The surface we are looking at belongs to phage repressor protein CI, from Enterobacterales. Our 66-residue minibinder covers a helical patch, largely nonpolar with charged side chains along its edge, and reaches onto nearby loops. Every structure here is computed, and every effect on binding is a model's assessment rather than a measurement.

Here is the target: MRSIKVGNDSGGRDAINRLIEAYNFSTRQQLCDHLSVSKSTMANRYLRDSFPAEWIIQCALETGVSLLWLATGQGEKDDHQGLDKKGNGEPKGSYDVNPKRIKPLSKIIAPEIDKLSLKSGELIEDGKVILDSSLIPAEVGNPAIVEHENSFYLIDRNLRQLVNGLWLINIDEINSLARLSRLPGNRLIVEQGSTSFECSIDDIEVLGRALSTIKSI

And here is the starting binder: SEIERILAALSKAANLAKLSEDATVSAGFDSEYGVVFIVEDGELRFVFTRREAERLKRVIERKLNQ

This is the structural model for those sequences.
């Protein structure tokens, strides 16, 4: 299999020359005008020898010139039966620099997020959870899922500026989810279950803010 | 989703460019480029950034609206 990869810095000059030929142009400027790309974009691609996969496909669609010939120079330019599996001679090289680097999209649509369990004041690493990216606000920089008392909480571990809300905190080495309310003088009201107390901001360590929850009904 | 719309457009592009009937279109993740789109058959494999795939989607939409 020949692979023509993102950022492939080989074969680009030859491919651009084939594009010019396929469109029956005489100059790269004519190609620029047709593709609606700048002279500098074209010049950079030519200089870097950067392979123009998107232009290759566009040209095949617009002209009917063989996609194999446009991409590789192999086969016949005017083979209108599409890619000729039987006439696809010996491979001349690989454009696939690192095929194993590409991960399946199923992991991209549903990124893996650290899962933690909060039990008896202890915060335990509990593997990873796959969560659809539509459930995570775009501005969340460091998400984690915390399981506590049959509920799941989406925490952003980058948030440190204490506003009123539900927070994952540590007091004297005990972790908890607590509702915090700011008071004058850098004081806090801390609500944990049925108990509440007042303390200084300096008495707690903030681990993240809870942004949403999923509960059993 | 917009990814699904891009995949559909690239499937039409593969068909119109006369890739083999075994051609596949998929999406993946690349650590350097993020979401990438793959159009391949047994002979060729094209990998596009999201921006490149969106450009092709626009080209295909214009061609089909003519």
């Amino acid at each position: 299999m020949r692979s023509i990869k993102v950022g492939n810095d080989s074969g680009g000059r030859d491919a651009i020359n084939r594009l010019i030929e396929a469109y029956n142009f005489s100059t790269r400027q004519q190609l620029c005008d047709h593709l609606s790309v700048s002279k500098s974009t074209m010049a950079n691609r030519y200089l870097r020898d950067s392979f123009p996969a998107e232009w290759i496909i566009q040209c095949a669609l617009e002209t009917g010139v063989s996609l194999l010939w446009l991409a590789t120079g192999q086969g016949e330019k005017d083979d209108h039966q599409g890619l000729d599996k039987k006439g696809n001679g010996e491979p001349k090289g690989s454009y696939d620099v690192n095929p194993k680097r590409i991960k399946p999209l199923s992991k991209i649509i549903a990124p893996e997020i650290d899962k933690l369990s909060l039990k008896s004041g202890e915060l335990i690493e509990d593997g990873k959870v796959i969560l659809d990216s539509s459930l995570i606000p775009a501005e969340v920089g460091n998400p984690a899922i915390v399981e506590h008392e049959n509920s799941f909480y989406l925490i952003d571990r980058n948030l440190r500026q204490l506003v009123n809300g539900l927070w994952l905190i540590n007091i004297d080495e005990i972790n908890s989810l607590a509702r915090l309310s700011r008071l004058p003088g850098n004081r806090l009201i801390v609500e944990q279950g049925s108990t509440s107390f007042e303390c200084s901001i300096d008495d707690i360590e903030v681990l993240g803010r809870a942004l949403s929850t999923i509960k059993s009904i | 989703s917009e990814i699904e719309r891009i995949l559909a457009a690239l499937s039409k592009a593969a068909n119109l460019a006369k890739l083999s009937e075994d051609a596949t279109v998929s999406a993946g993740f690349d650590s350097e480029y993020g979401v990438v789109f793959i159009v391949e058959d047994g002979e060729l494999r094209f990998v596009f950034t999201r921006r490149e795939a969106e450009r092709l989607k626009r080209v295909i939409e214009r061609k089909l609206n003519q």

The binder's third strand sets L44, F46 and F48 against that patch, while its second helix lies across target E54, I57 and Q58. Each candidate makes one substitution in the best design so far.

## Candidate 1: F46A

We begin with F46A. This third-strand phenylalanine nestles among target I4, A53, I56, I57, L67 and A71. The substitution is predicted to be highly detrimental to binding. No reliable pose emerges, probably because alanine leaves a hydrophobic pocket unfilled.

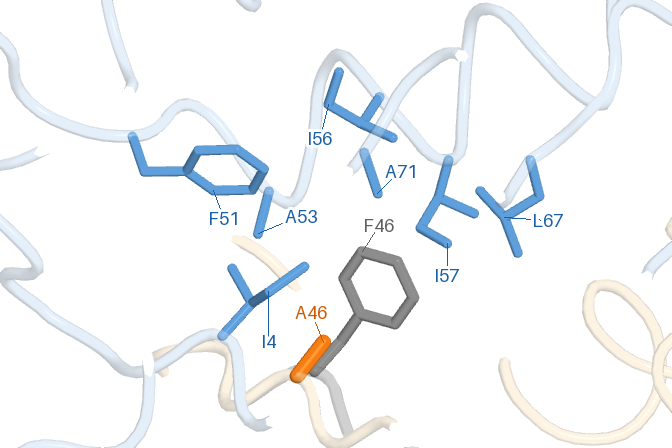
F46A on the earlier pose, with the old side chain gray, the new one orange, and target residues including I56, I57 and L67 blue. Each close-up shows one of several predicted models, with close polar atoms joined by dashes; the discussion ignores those that don't recur across predictions.

## Candidate 2: A27V

A27V enlarges a first-strand alanine that touches target L105. The computed verdict is essentially no change, so alanine stays. The binder shifts, valine finds no lasting partner, and backbone hydrogen bonds to target R2 and I4 disappear at no evident cost.

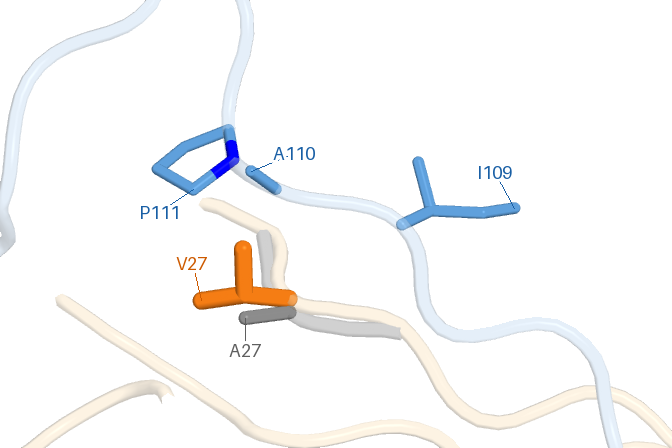
A27V on the new pose, near target I109, A110 and P111.

## Candidate 3: L56P

Over in the second helix, L56P replaces a leucine resting on target E54, I57 and Q58. This variant is expected to engage the target far less strongly than the best design so far. It cannot be placed with confidence; proline, lacking a backbone NH, likely disrupts the helix.

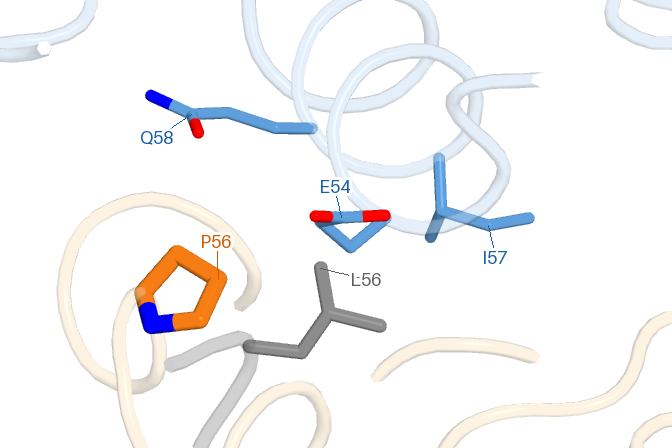
L56P on the earlier pose, beside target E54, I57 and Q58.

## Candidate 4: F29M

F29M changes a first-strand residue that touches target I108 and pairs its backbone with target K103. In prediction, it ranks alongside the best design so far and is not kept. The pose moves and methionine holds no stable contact, suggesting that phenylalanine contributes little here.

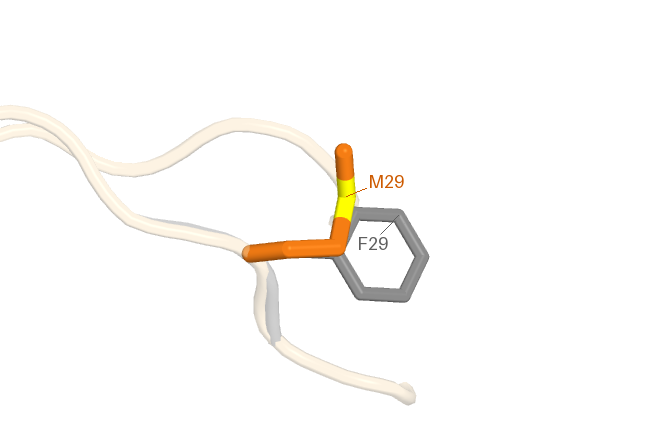
F29M on the new pose, with no target residue close enough to draw.

## Candidate 5: F48H

F48H swaps the third-strand ring covering target A53, E54 and I57. As modelled, it severely impairs binding. No dependable pose remains, and we can infer that polar histidine is a poor match for the carbon surfaces beneath it.

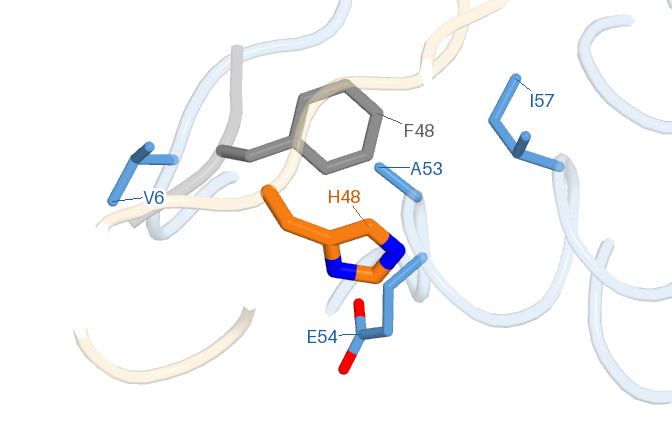
F48H on the earlier pose, with target V6, A53, E54 and I57.

## Candidate 6: F29Y

F29Y adds a hydroxyl to the phenylalanine beside target K103 and I108. It is predicted to benefit binding, and we carry it forward. In a shifted pose, tyrosine meets target P111, I113, I136 and P143, and binder V25 reaches target L105, although backbone bonds to target R2 and I4 go. The new packing plausibly explains the gain; no hydrogen bond from the hydroxyl is evident.

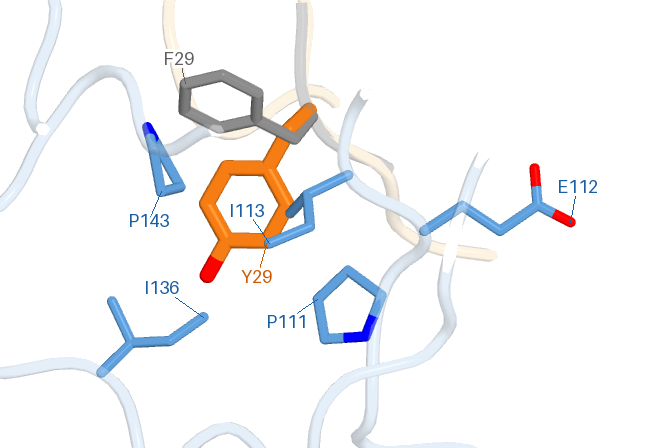
F29Y on the new pose, among target P111, I113, I136 and P143.

## Candidate 7: L7N

In the first helix, L7N replaces a leucine that only grazes target I108. The computed call is a loss. Asparagine grazes the same residue, so that contact explains little. Perhaps a polar residue with lower helix propensity unsettles the binder itself.

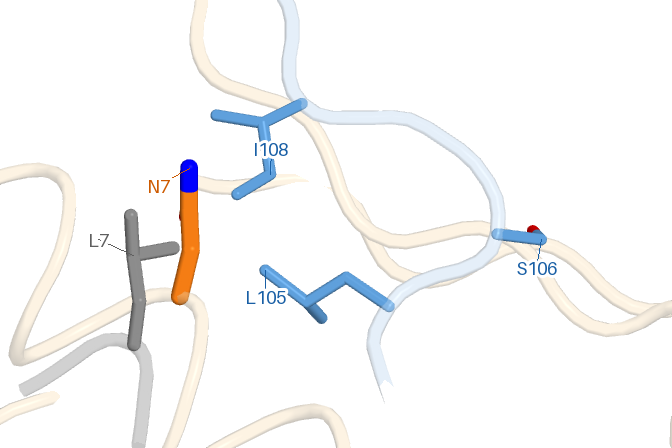
L7N near target L105, S106 and I108.

## Candidate 8: K18G

K18G removes a loop lysine with no regular partner on the target. The variant is expected to bind more strongly and becomes the best design so far. Glycine merely brushes target L83, so the benefit may come from letting the loop turn more freely.

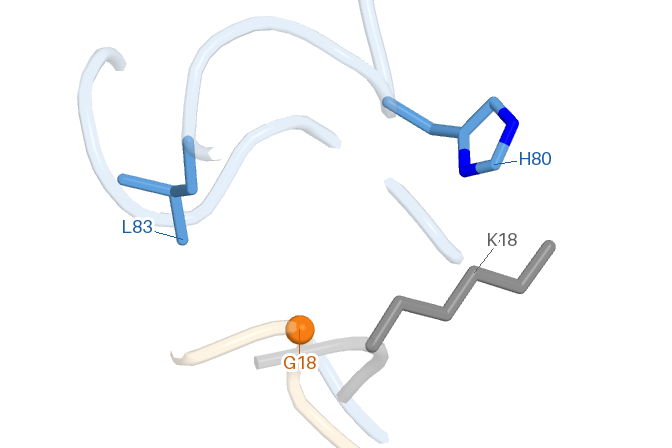
K18G beside target H80 and L83.

## Candidate 9: A17L

Next door, A17L enlarges a first-helix alanine touching target L61. The prediction ranks it above the best design so far, so it joins K18G+F29Y. Leucine reaches target I57, A60, L61 and L83, probably filling nonpolar space that alanine leaves open. The pose also adjusts, pairing the backbones of binder V35 and target G141.

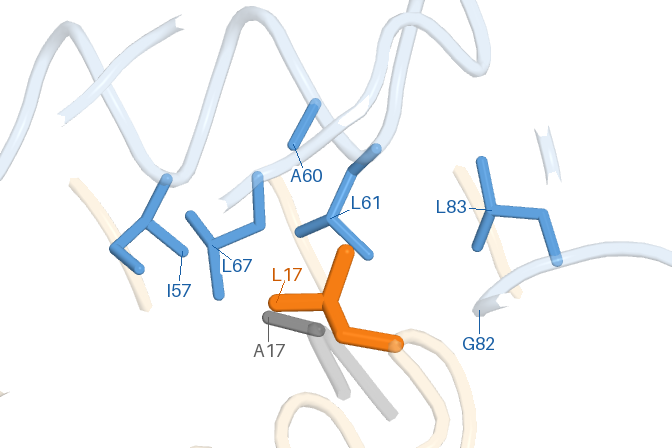
A17L among target I57, A60, L61 and L83.

## Candidate 10: F48W

F48W puts a larger ring where phenylalanine meets target A53, E54 and I57. In the model, binding suffers greatly. Tryptophan keeps those partners, but the binder moves, losing hydrogen bonds to target G141 and N142 and the contact between its F46 and target F51. The extra bulk may push the interface out of register.

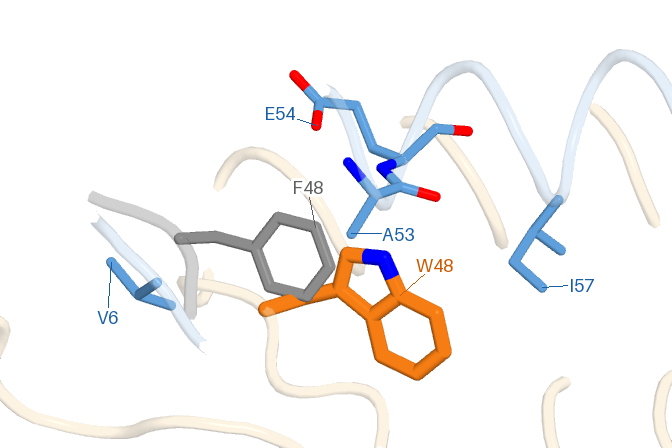
F48W against target V6, A53, E54 and I57.

## Candidate 11: E32K

E32K reverses a loop charge. This glutamate pairs with target R101 in the starting design but by now has no persistent contact. The substitution is predicted to be neutral, and we leave it behind. The pose shifts and lysine is equally unattached, which is presumably why the charge matters little.

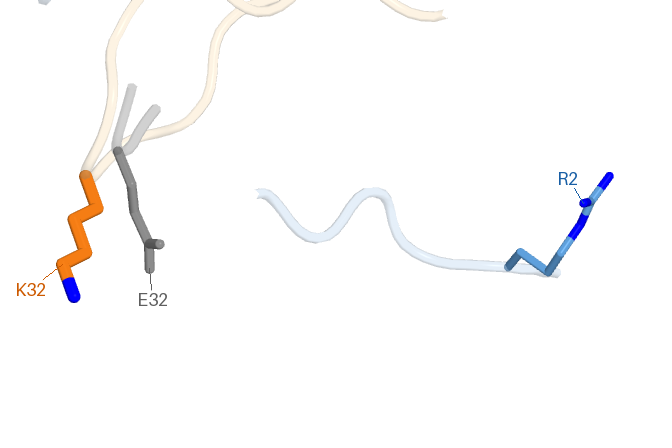
E32K near target R2.

## Candidate 12: Y29P

Y29P replaces the tyrosine lying against target P111, I113, I136 and P143. The calculation returns a loss of binding. Proline keeps none of those contacts, and the displaced binder loses its backbone bond to target G141. Both the missing ring and proline's poor fit in a strand could contribute.

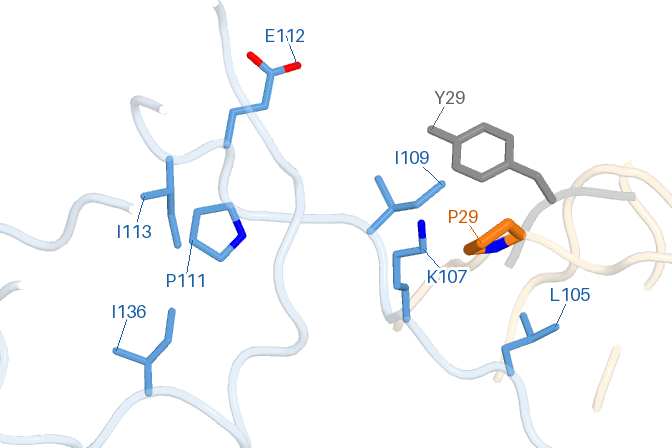
Y29P with target I109, P111, I113 and I136.

## Candidate 13: S11W

S11W swaps a first-helix serine touching target L105 for a bulky ring. We get about the same predicted binding, and serine stays. Tryptophan settles on no partner, and the shifted pose drops the hydrogen bonds to target G141 and N142, suggesting that those bonds are dispensable.

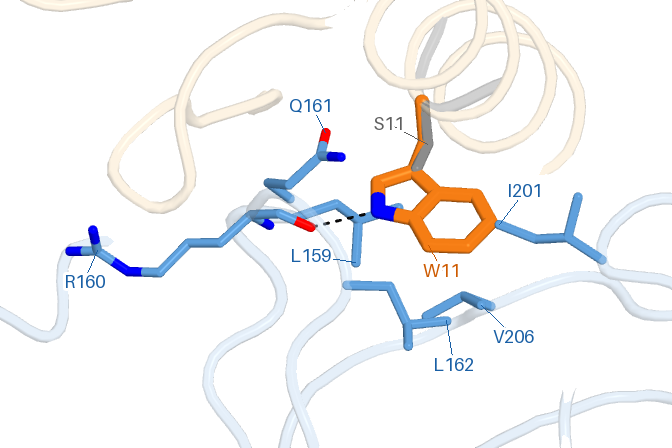
S11W on the new pose, with target L159, R160, Q161 and L162.

## Candidate 14: F48L

F48L trades the ring over target A53, E54 and I57 for a branched side chain. Its computed binding ranks level with the best design so far, which we retain. The pose shifts, and leucine holds target A53 and E54 while letting go of I57. Taken with histidine and tryptophan, this suggests that moderate size and nonpolar character count more than aromaticity.

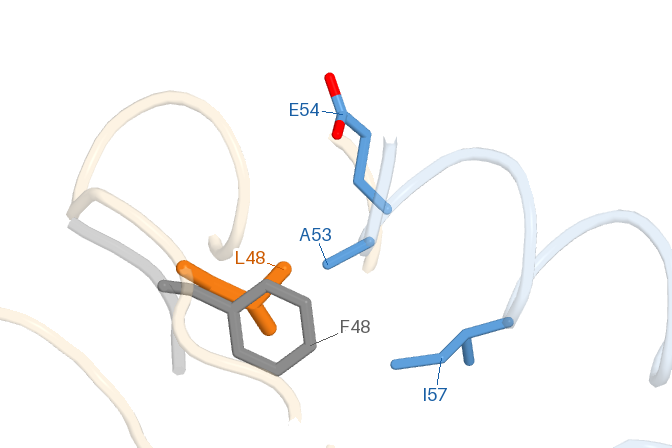
F48L beside target A53, E54 and I57.

## Candidate 15: E52D

E52D shortens a second-helix glutamate that forms a salt bridge with target R45 while lying against the like-charged target E54. The modelled effect is weaker binding. Aspartate keeps all these contacts, so they alone do not explain it. The pose does shift, perhaps because the shorter side chain reaches the arginine only at a cost in fit.

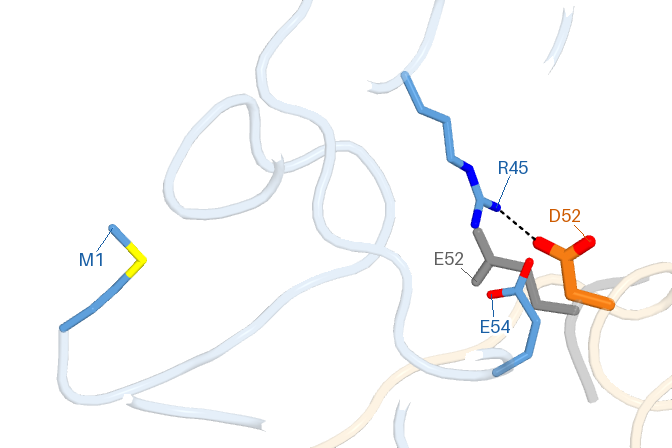
E52D with target M1, R45 and E54.

## Candidate 16: E52Y

E52Y puts an uncharged ring in place of that same glutamate, next to target R45 and E54. It is predicted to be very damaging to binding. Tyrosine still touches target E54, but the salt bridge is gone, and in the altered pose binder R55 loses its hydrogen bond to target Q58. Pairing with the arginine seems to outweigh any repulsion from the neighboring acid.

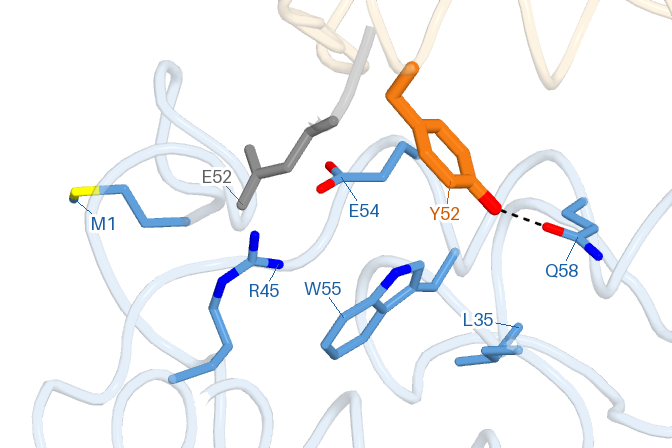
E52Y among target L35, R45, E54, W55 and Q58.

## Candidate 17: D22N

D22N neutralizes a loop aspartate with no sustained target contact. The computed call is no real change, so aspartate remains. Asparagine also stays free. As the pose moves, binder E21 gains a salt bridge with target K103 and the bonds to target G141 and N142 lapse, apparently to little net effect.

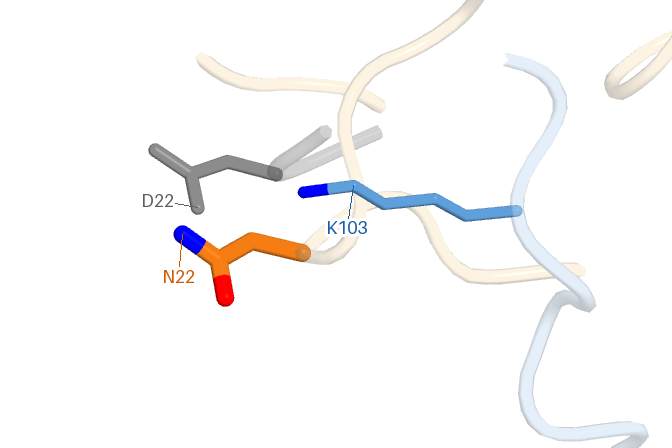
D22N near target K103.

## The overall picture

The best design overall carries A17L+K18G+F29Y. It has a confidently modelled interface and is predicted to bind far better than the start.

Here is its sequence: SEIERILAALSKAANLLGLSEDATVSAGYDSEYGVVFIVEDGELRFVFTRREAERLKRVIERKLNQ

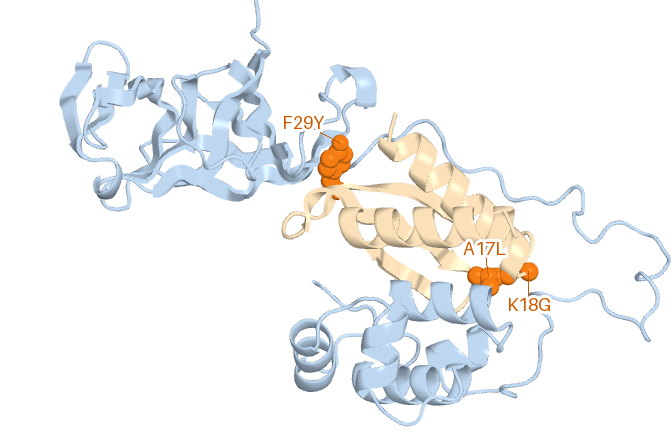
The whole final complex, with the target pale blue, the binder pale orange, and side chains that differ from the start as orange spheres.

So what does this target want? The predictions favor a hydrophobic center on the binder: phenylalanine at 46, phenylalanine or leucine at 48, and an intact helix presenting L56. Around it, they favor leucine at 17 against target L61 and L83, tyrosine at 29 against the target's loop prolines and isoleucines, and glutamate at 52 reaching target R45. Glycine at binder position 18 and leucine at 7 are also preferred, possibly for the binder's own shape.

The substitutions tried at binder positions 11, 22, 27 and 32 make little computed difference. What the predictions tell us to avoid is a tiny side chain at 46, a polar or oversized ring at 48, a shortened or missing acid at 52, asparagine at 7, and proline at 29 or 56.